# Nanobody designs against a mycobacterial DUF732 protein

The target was a DUF732 domain-containing protein from Mycobacterium.

Target sequence: MGVYLSRDKTATSPGPQTVTISASSAAIAPADGADAQFLSLLDGYGIKDNGKAAIRQRFMELGHHTCFLLLPPRPQSLELTVNNILSAQDQDTAAGNRWPMRFTHDDAEHLAQSAITAYCPSAQK

Starting nanobody, numbered sequentially along its chain: QVQLQESGGGLVQAGGSLRLSCAASGSINRDNVMGWYRQAPGKEREFVAAINWGGITLYADSVKGRFTISRDNAKNTVYLQMNSLKPEDTAVYYCAVTNLLLGLKEYWGQGTQVTVSS

Modelled complex:
Amino acid sequence: MGVYLSRDKTATSPGPQTVTISASSAAIAPADGADAQFLSLLDGYGIKDNGKAAIRQRFMELGHHTCFLLLPPRPQSLELTVNNILSAQDQDTAAGNRWPMRFTHDDAEHLAQSAITAYCPSAQK
Amino acid sequence: QVQLQESGGGLVQAGGSLRLSCAASGSINRDNVMGWYRQAPGKEREFVAAINWGGITLYADSVKGRFTISRDNAKNTVYLQMNSLKPEDTAVYYCAVTNLLLGLKEYWGQGTQVTVSS
Repeated sequence: MGVYLSRDKTATSPGPQTVTISASSAAIAPADGADAQFLSLLDGYGIKDNGKAAIRQRFMELGHHTCFLLLPPRPQSLELTVNNILSAQDQDTAAGNRWPMRFTHDDAEHLAQSAITAYCPSAQK
Repeated sequence: QVQLQESGGGLVQAGGSLRLSCAASGSINRDNVMGWYRQAPGKEREFVAAINWGGITLYADSVKGRFTISRDNAKNTVYLQMNSLKPEDTAVYYCAVTNLLLGLKEYWGQGTQVTVSS
């Protein structure tokens, strides 16, 4: 990602997603527990929020961002999503919102894969 | 720089509907995602719904089937249609715009109060 970064302390809050409920079908979204599925996958990888709701919400936001980056109209590489997760941790730390663990590249990759599984399985062909 | 102007909040009885709007001014392009967050008293701000330039949406589990997000790219405006409202939906709703390729460059509205009476 070679785009400009601006530092904005109000950026501690999370972002956004898509698809009009086109998928009444289970093929696009897992059953009504997509957030629960995502968090269960993170727990299986040892990715901890230590009971802090703000951190849990942040991880879900990053999962949603991963899906938006991998889906139309401009699909990006998985590597870009991983780097975005690592950059988000650095930005949050600089803003005083430290995560309970320092992510390695593997941790960020596991978060991205968990998001694909829970939120956008069609992004993996 | 992006500025956001929200409208449509208010008081509604349980089971009712409201439609929120958020108009963005400034540079919006296909790398931006627009969405809604909410914060109830004493709780953390939480994700509600978001939509990208191409119309792909995601929803929090708590609002799926009841809320619909849509956008008008020509007007740089995002809408949240909220149906079957419950008292638990009472919160300040914030519009947000995020540039996905500039990291987490986020812009926020001032928030609009939604109150659902039983």

All structures and outcomes here came from computation, and no affinity was measured.

## CDR3 and CDR2 near the target's H65 and F68

T98G, in the binder's CDR3, reduced predicted binding relative to the starting design. The threonine had only grazed target H65, while the glycine made no consistent contact and the binder took a different pose. With so little contact to lose, the cost may have come from a more flexible loop.

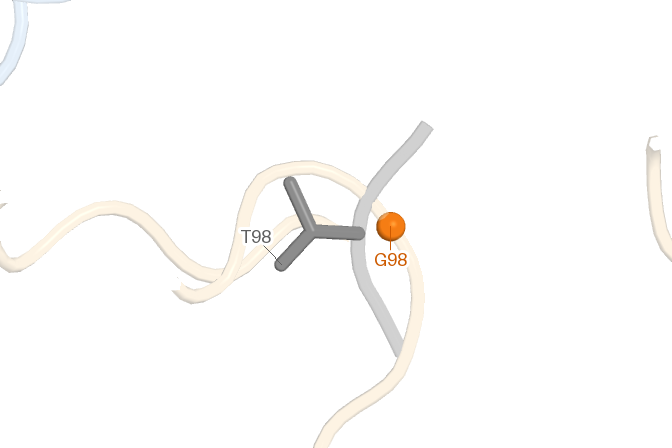
T98G, with the old binder laid onto the new pose and no target residue near enough to draw; close-ups show the old side chain in gray, the new in orange and target residues in blue. Throughout, dashed lines are the polar contacts of just the one model drawn; the text follows the consensus of the predictions, so the two can differ.

With T57N in CDR2, computed binding went down sharply. T57 had lightly brushed target T18 and I21, and the asparagine design could not be placed reliably on the target. A larger polar group may have fitted poorly there, though such faint contacts did little to explain the loss.

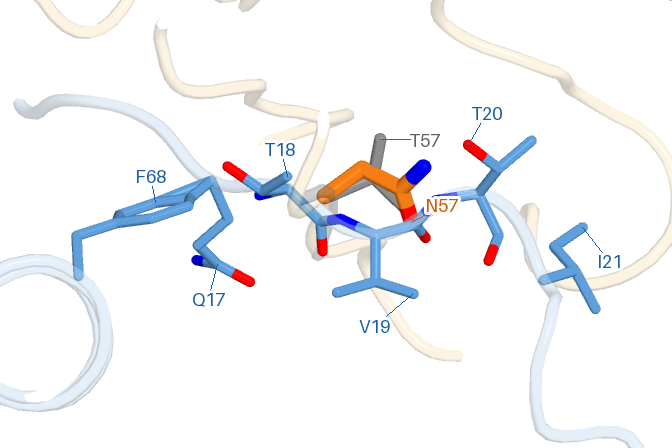
T57N laid onto the earlier pose, with target T18, V19, I21 and F68.

I51F and L58I together made the nanobody much less likely to bind, by the model. In CDR2, I51 had just reached target F68, while L58 had rested against target H64 and F68. No dependable pose emerged, so added bulk at 51 could not be separated from altered branching at 58.

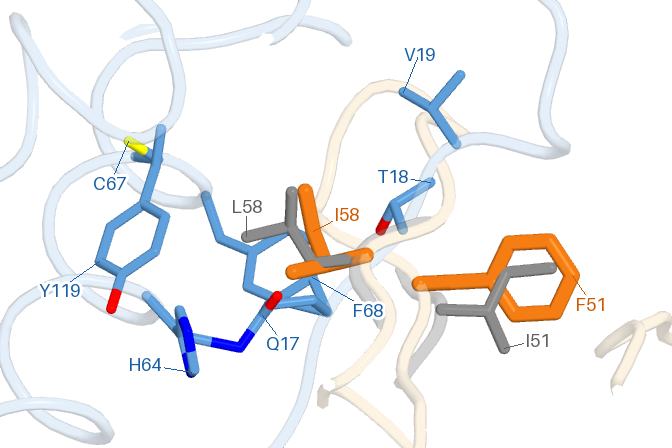
I51F and L58I laid onto the earlier pose, with target V19, H64, C67 and F68.

Predicted affinity fell with A50W. Both alanine and tryptophan at this CDR2 position lay against target F68, but the binder shifted, its G103 backbone gaining a hydrogen bond to target Q91 and its L104 meeting target H65. These gains did not explain the fall; the large ring may have disturbed a close fit around F68. The starting sequence remained the working design.

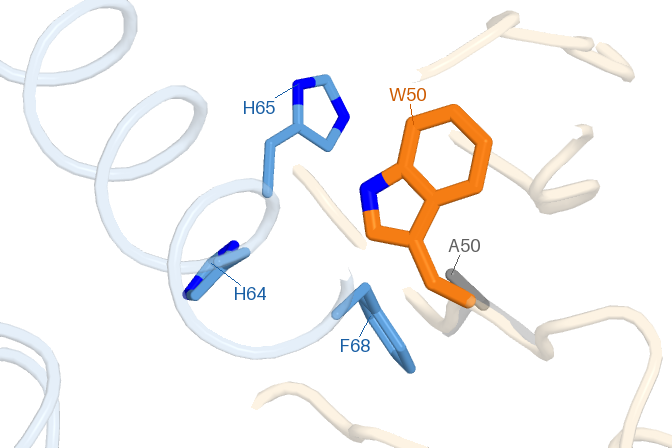
A50W, with the old binder laid onto the new pose, beside target H64, H65 and F68.

## The E61 patch and the P72 loop

E106R, in CDR3, improved predicted binding and became part of the working design. The glutamate had sat near target E61, another negative charge. Arginine lay against E61 and formed a salt bridge with it, probably turning repulsion into attraction, although it also came near the positive target R58. As the pose shifted, binder K64 paired with target D32, and binder G103 and L104 gained the contacts seen with A50W.

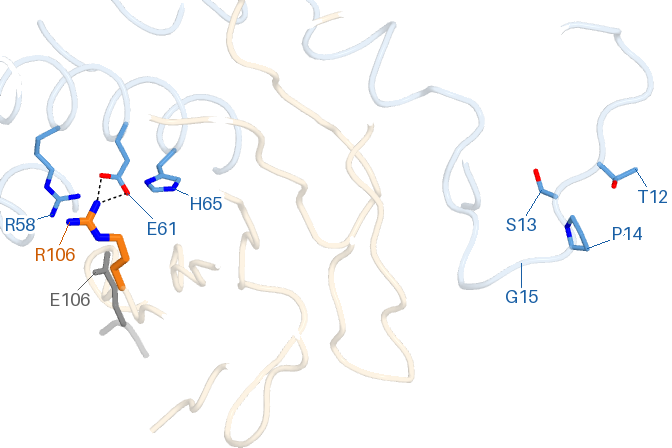
E106R with target R58, E61 and H65.

The combination of N52S and T57D in CDR2 brought a large fall in predicted affinity. N52 had lain against target F68 and hydrogen-bonded to the backbone of target P72. The shorter serine kept only the F68 contact, and D57 lost the threonine's faint touch on target I28. The binder moved, breaking its K64 salt bridge to target D32. Either change could have been responsible.

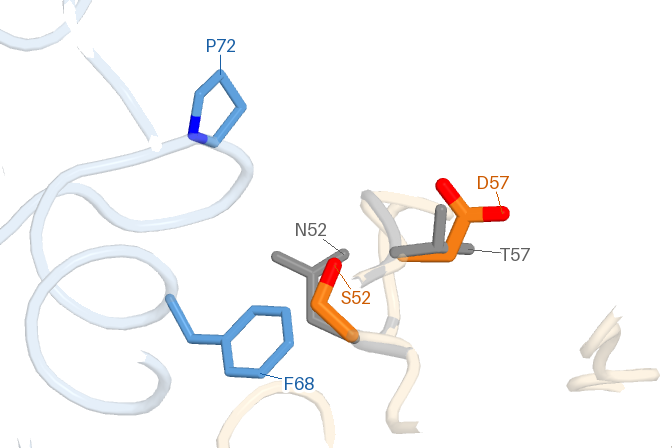
N52S and T57D, with the old binder laid onto the new pose, beside target F68 and P72.

Computed binding went down when T98I and K105R were made together in CDR3. Isoleucine rested against target H65, as threonine did in the working design, and R105 grazed target Q91 where lysine had had no regular partner. The pose shifted, but these contacts offered no clear reason for the decline.

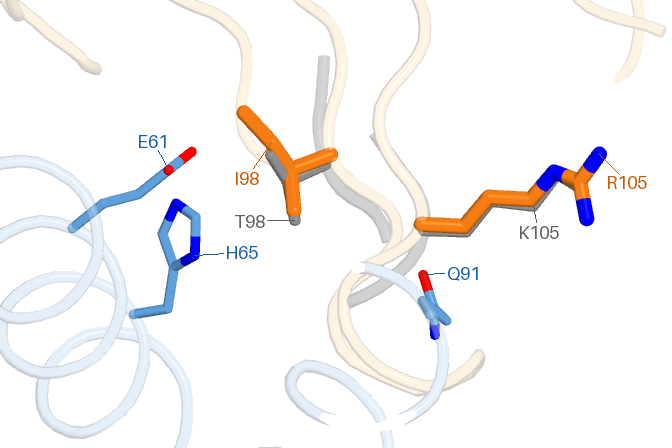
T98I and K105R with target E61, H65 and Q91.

N52H on its own greatly reduced predicted binding. Histidine still met target F68 but lacked the hydrogen bond to the P72 backbone, and the nearby binder I56 came away from target I28 and P72. Although histidine can donate a hydrogen bond, its ring apparently could not reproduce the geometry of the asparagine amide.

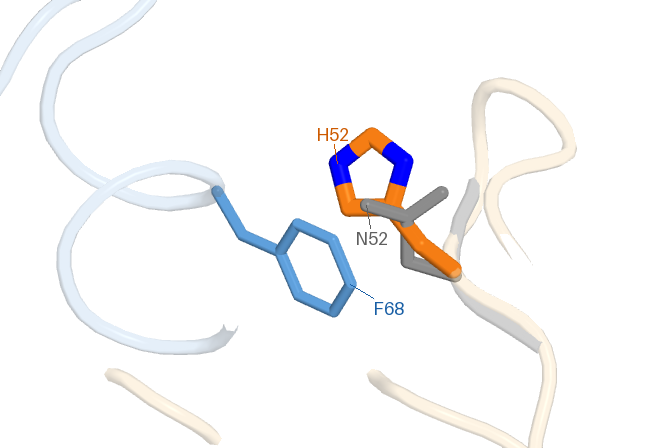
N52H, with the old binder laid onto the new pose, beside target F68.

V33W, in CDR1, left the design far less likely to bind, by the model. Valine had been one of several binder side chains around target F68, and with tryptophan there was no reliable pose. As at position 50, the space beside F68 seemed to suit a small residue.

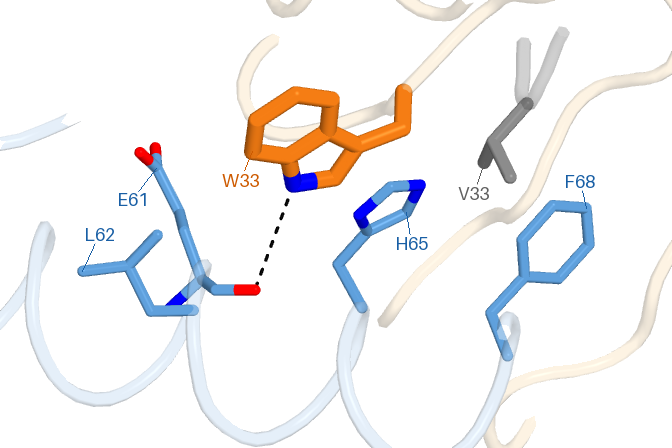
V33W with target E61, L62, H65 and F68.

Predicted binding was essentially unchanged by L102M in CDR3. Leucine had only skimmed target Q91, and methionine found no lasting contact in a shifted pose. This side chain probably contributed little, and the working design kept its leucine.

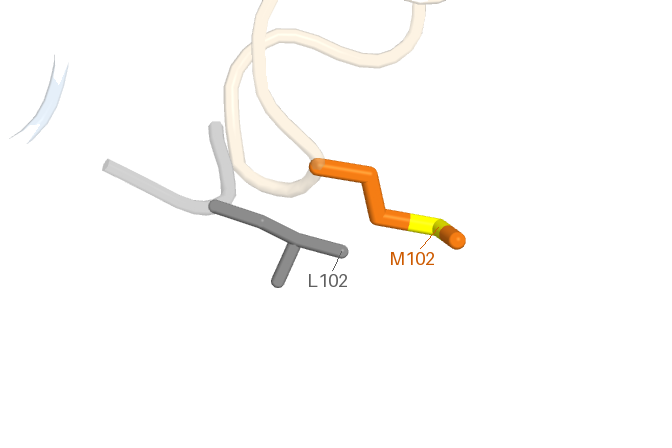
L102M, with no target residue close enough to be drawn.

R106W sent computed binding down steeply. Tryptophan lost the arginine's salt bridge and packing with target E61 and found no stable replacement. In the shifted pose, binder framework residue Y37 lay against E61 but no longer hydrogen-bonded to it. Relief from the nearby positive target R58 did not compensate, suggesting that position 106 benefited from a charge opposite to E61.

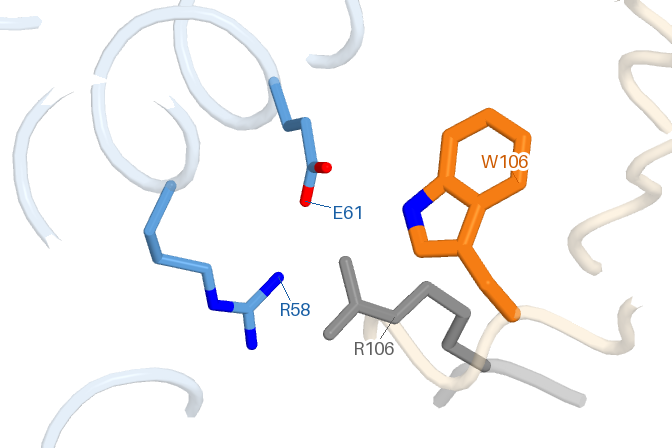
R106W with target R58 and E61.

## The loops around F68, P72 and Q76

Predicted affinity fell heavily with N52L and I56K, and the pose became too uncertain to read. Leucine removed the amide that had bonded to the target P72 backbone. Lysine put a charge where I56 had nestled among the nonpolar target residues A27, I28, F68, L71 and P72. Both were plausible causes, and this design did not distinguish them.

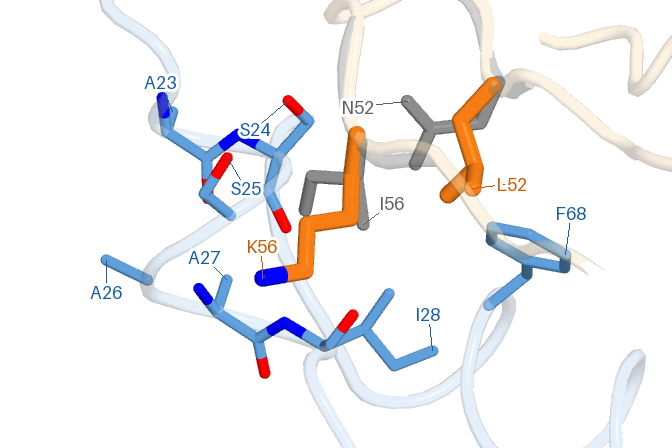
N52L and I56K laid onto the earlier pose, with target A27, I28 and F68.

G55L and L101D together left predicted binding about the same. CDR2 position 55 had no regular contact before or after. In CDR3, L101 had leaned on target Q76, whereas aspartate only brushed target N84. Binder L100 lost its packing on target H65 and its backbone hydrogen bond to N84, and binder Y37 lost its bond to target E61. The contacts did not explain why these losses were tolerated, and neither change was kept.

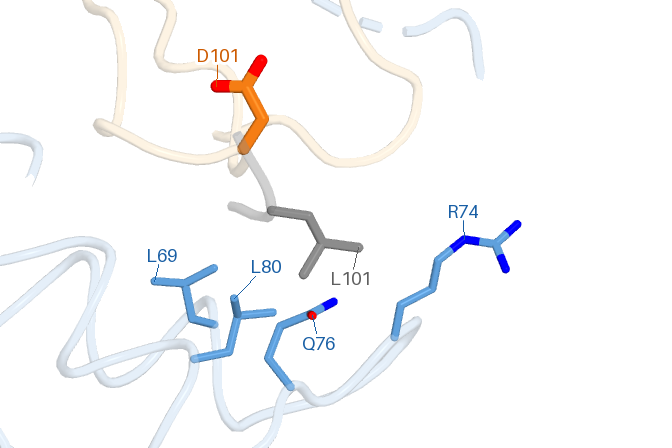
L101D with target L69, R74, Q76 and L80.

With N52P, the nanobody was much less likely to bind, by the model. Proline still touched target F68 but could not donate a hydrogen bond to the P72 backbone, and it may also have constrained CDR2. Binder I56 again left target I28 and P72. A new hydrogen bond from binder framework E44 to the backbone of target A54 did not make up the difference.

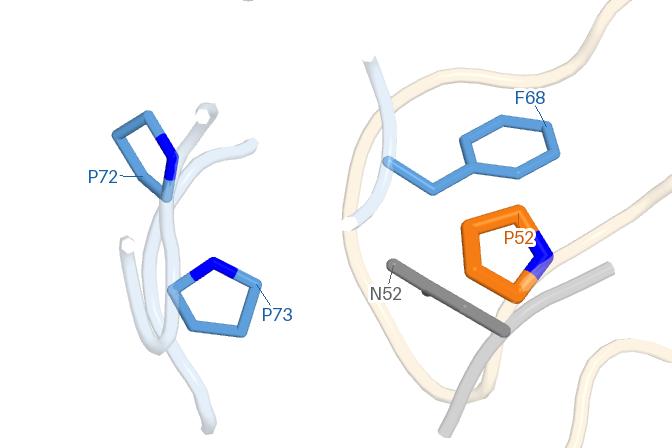
N52P with target F68, P72 and P73.

N52I reduced predicted binding by a wide margin and gave no trustworthy pose. Isoleucine is close to asparagine in size but has no polar group to offer the target P72 backbone. Together with the other changes at 52, this suggested that touching target F68 was insufficient without that hydrogen bond.

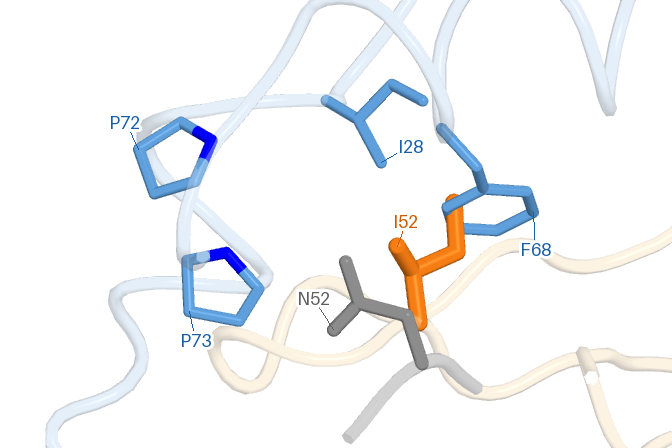
N52I laid onto the earlier pose, with target I28, F68, P72 and P73.

Predicted affinity rose with R30I and L101F, and both joined the working design. In CDR1, R30 had barely reached target R74, a like charge, whereas isoleucine settled against target P73 and R74. In CDR3, phenylalanine kept the contact with target Q76 and added target L69. The shifted binder also gained a hydrogen bond from its D61 to the target A34 backbone, while its Y37 lost the one to target E61. Broader nonpolar packing plausibly helped, but neither change was tested alone.

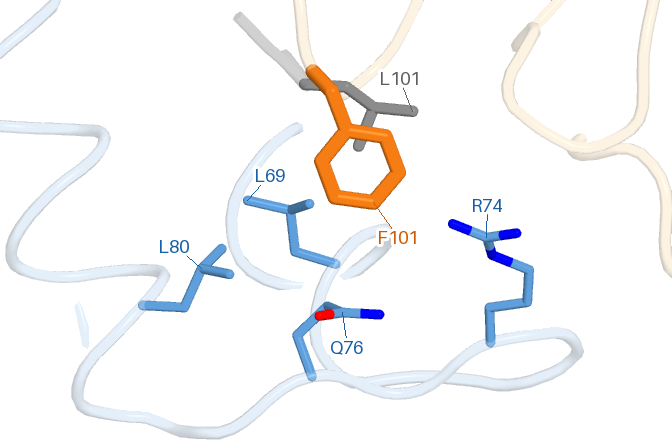
L101F with target L69, R74, Q76 and L80.

With T57A, computed binding went up, and the change was carried forward. Threonine had no consistent contact in the working design, while alanine lightly touched target V19 and I21 in an adjusted pose. Those contacts were too faint to explain much. Given the asparagine and aspartate designs, a small nonpolar residue may simply have let CDR2 settle more comfortably.

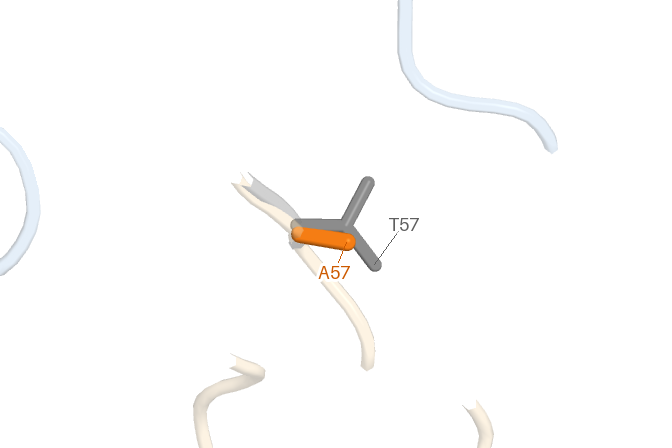
T57A, with the old binder laid onto the new pose and no target residue near enough to draw.

## The whole interface

The best design carried R30I, T57A, L101F and E106R. Its predicted binding was greatly improved over the start, and its interface was modelled with confidence.

Final sequence: QVQLQESGGGLVQAGGSLRLSCAASGSINIDNVMGWYRQAPGKEREFVAAINWGGIALYADSVKGRFTISRDNAKNTVYLQMNSLKPEDTAVYYCAVTNLFLGLKRYWGQGTQVTVSS

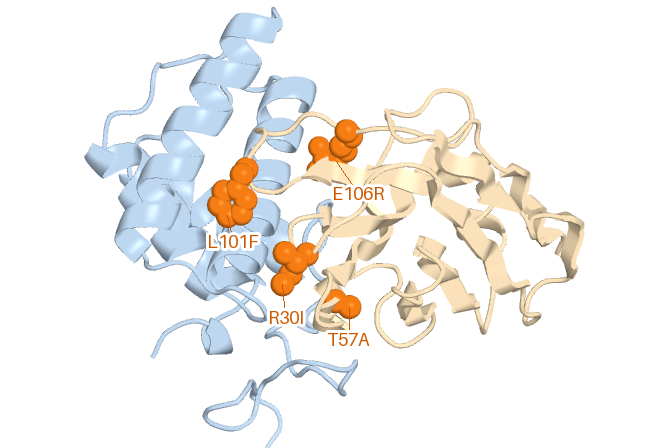
The final complex, with the target in pale blue, the binder in pale orange and side chains that differ from the start as orange spheres.

The predictions favored a close, mostly nonpolar fit around target F68, supplied by binder V33, A50, I56, L58 and L100. They also favored two polar anchors on the binder: asparagine at 52, hydrogen-bonded to the target P72 backbone, and a positive residue at 106, paired with target E61.

Around this core, binder D31 formed a salt bridge with target R74, and binder L104 lay across target R58, E61, L62 and H65, though neither was varied. The model preferred alanine at binder position 57 and, as a pair, hydrophobic I30 and F101, which reached target P73 and L69 respectively.

The predictions argued against tryptophan at binder positions 33 or 50, any tested replacement for N52, a larger polar residue at 57, glycine at 98, and an acidic or aromatic residue at 106. A charge at 56 was also suspect, although it was tried only alongside another change.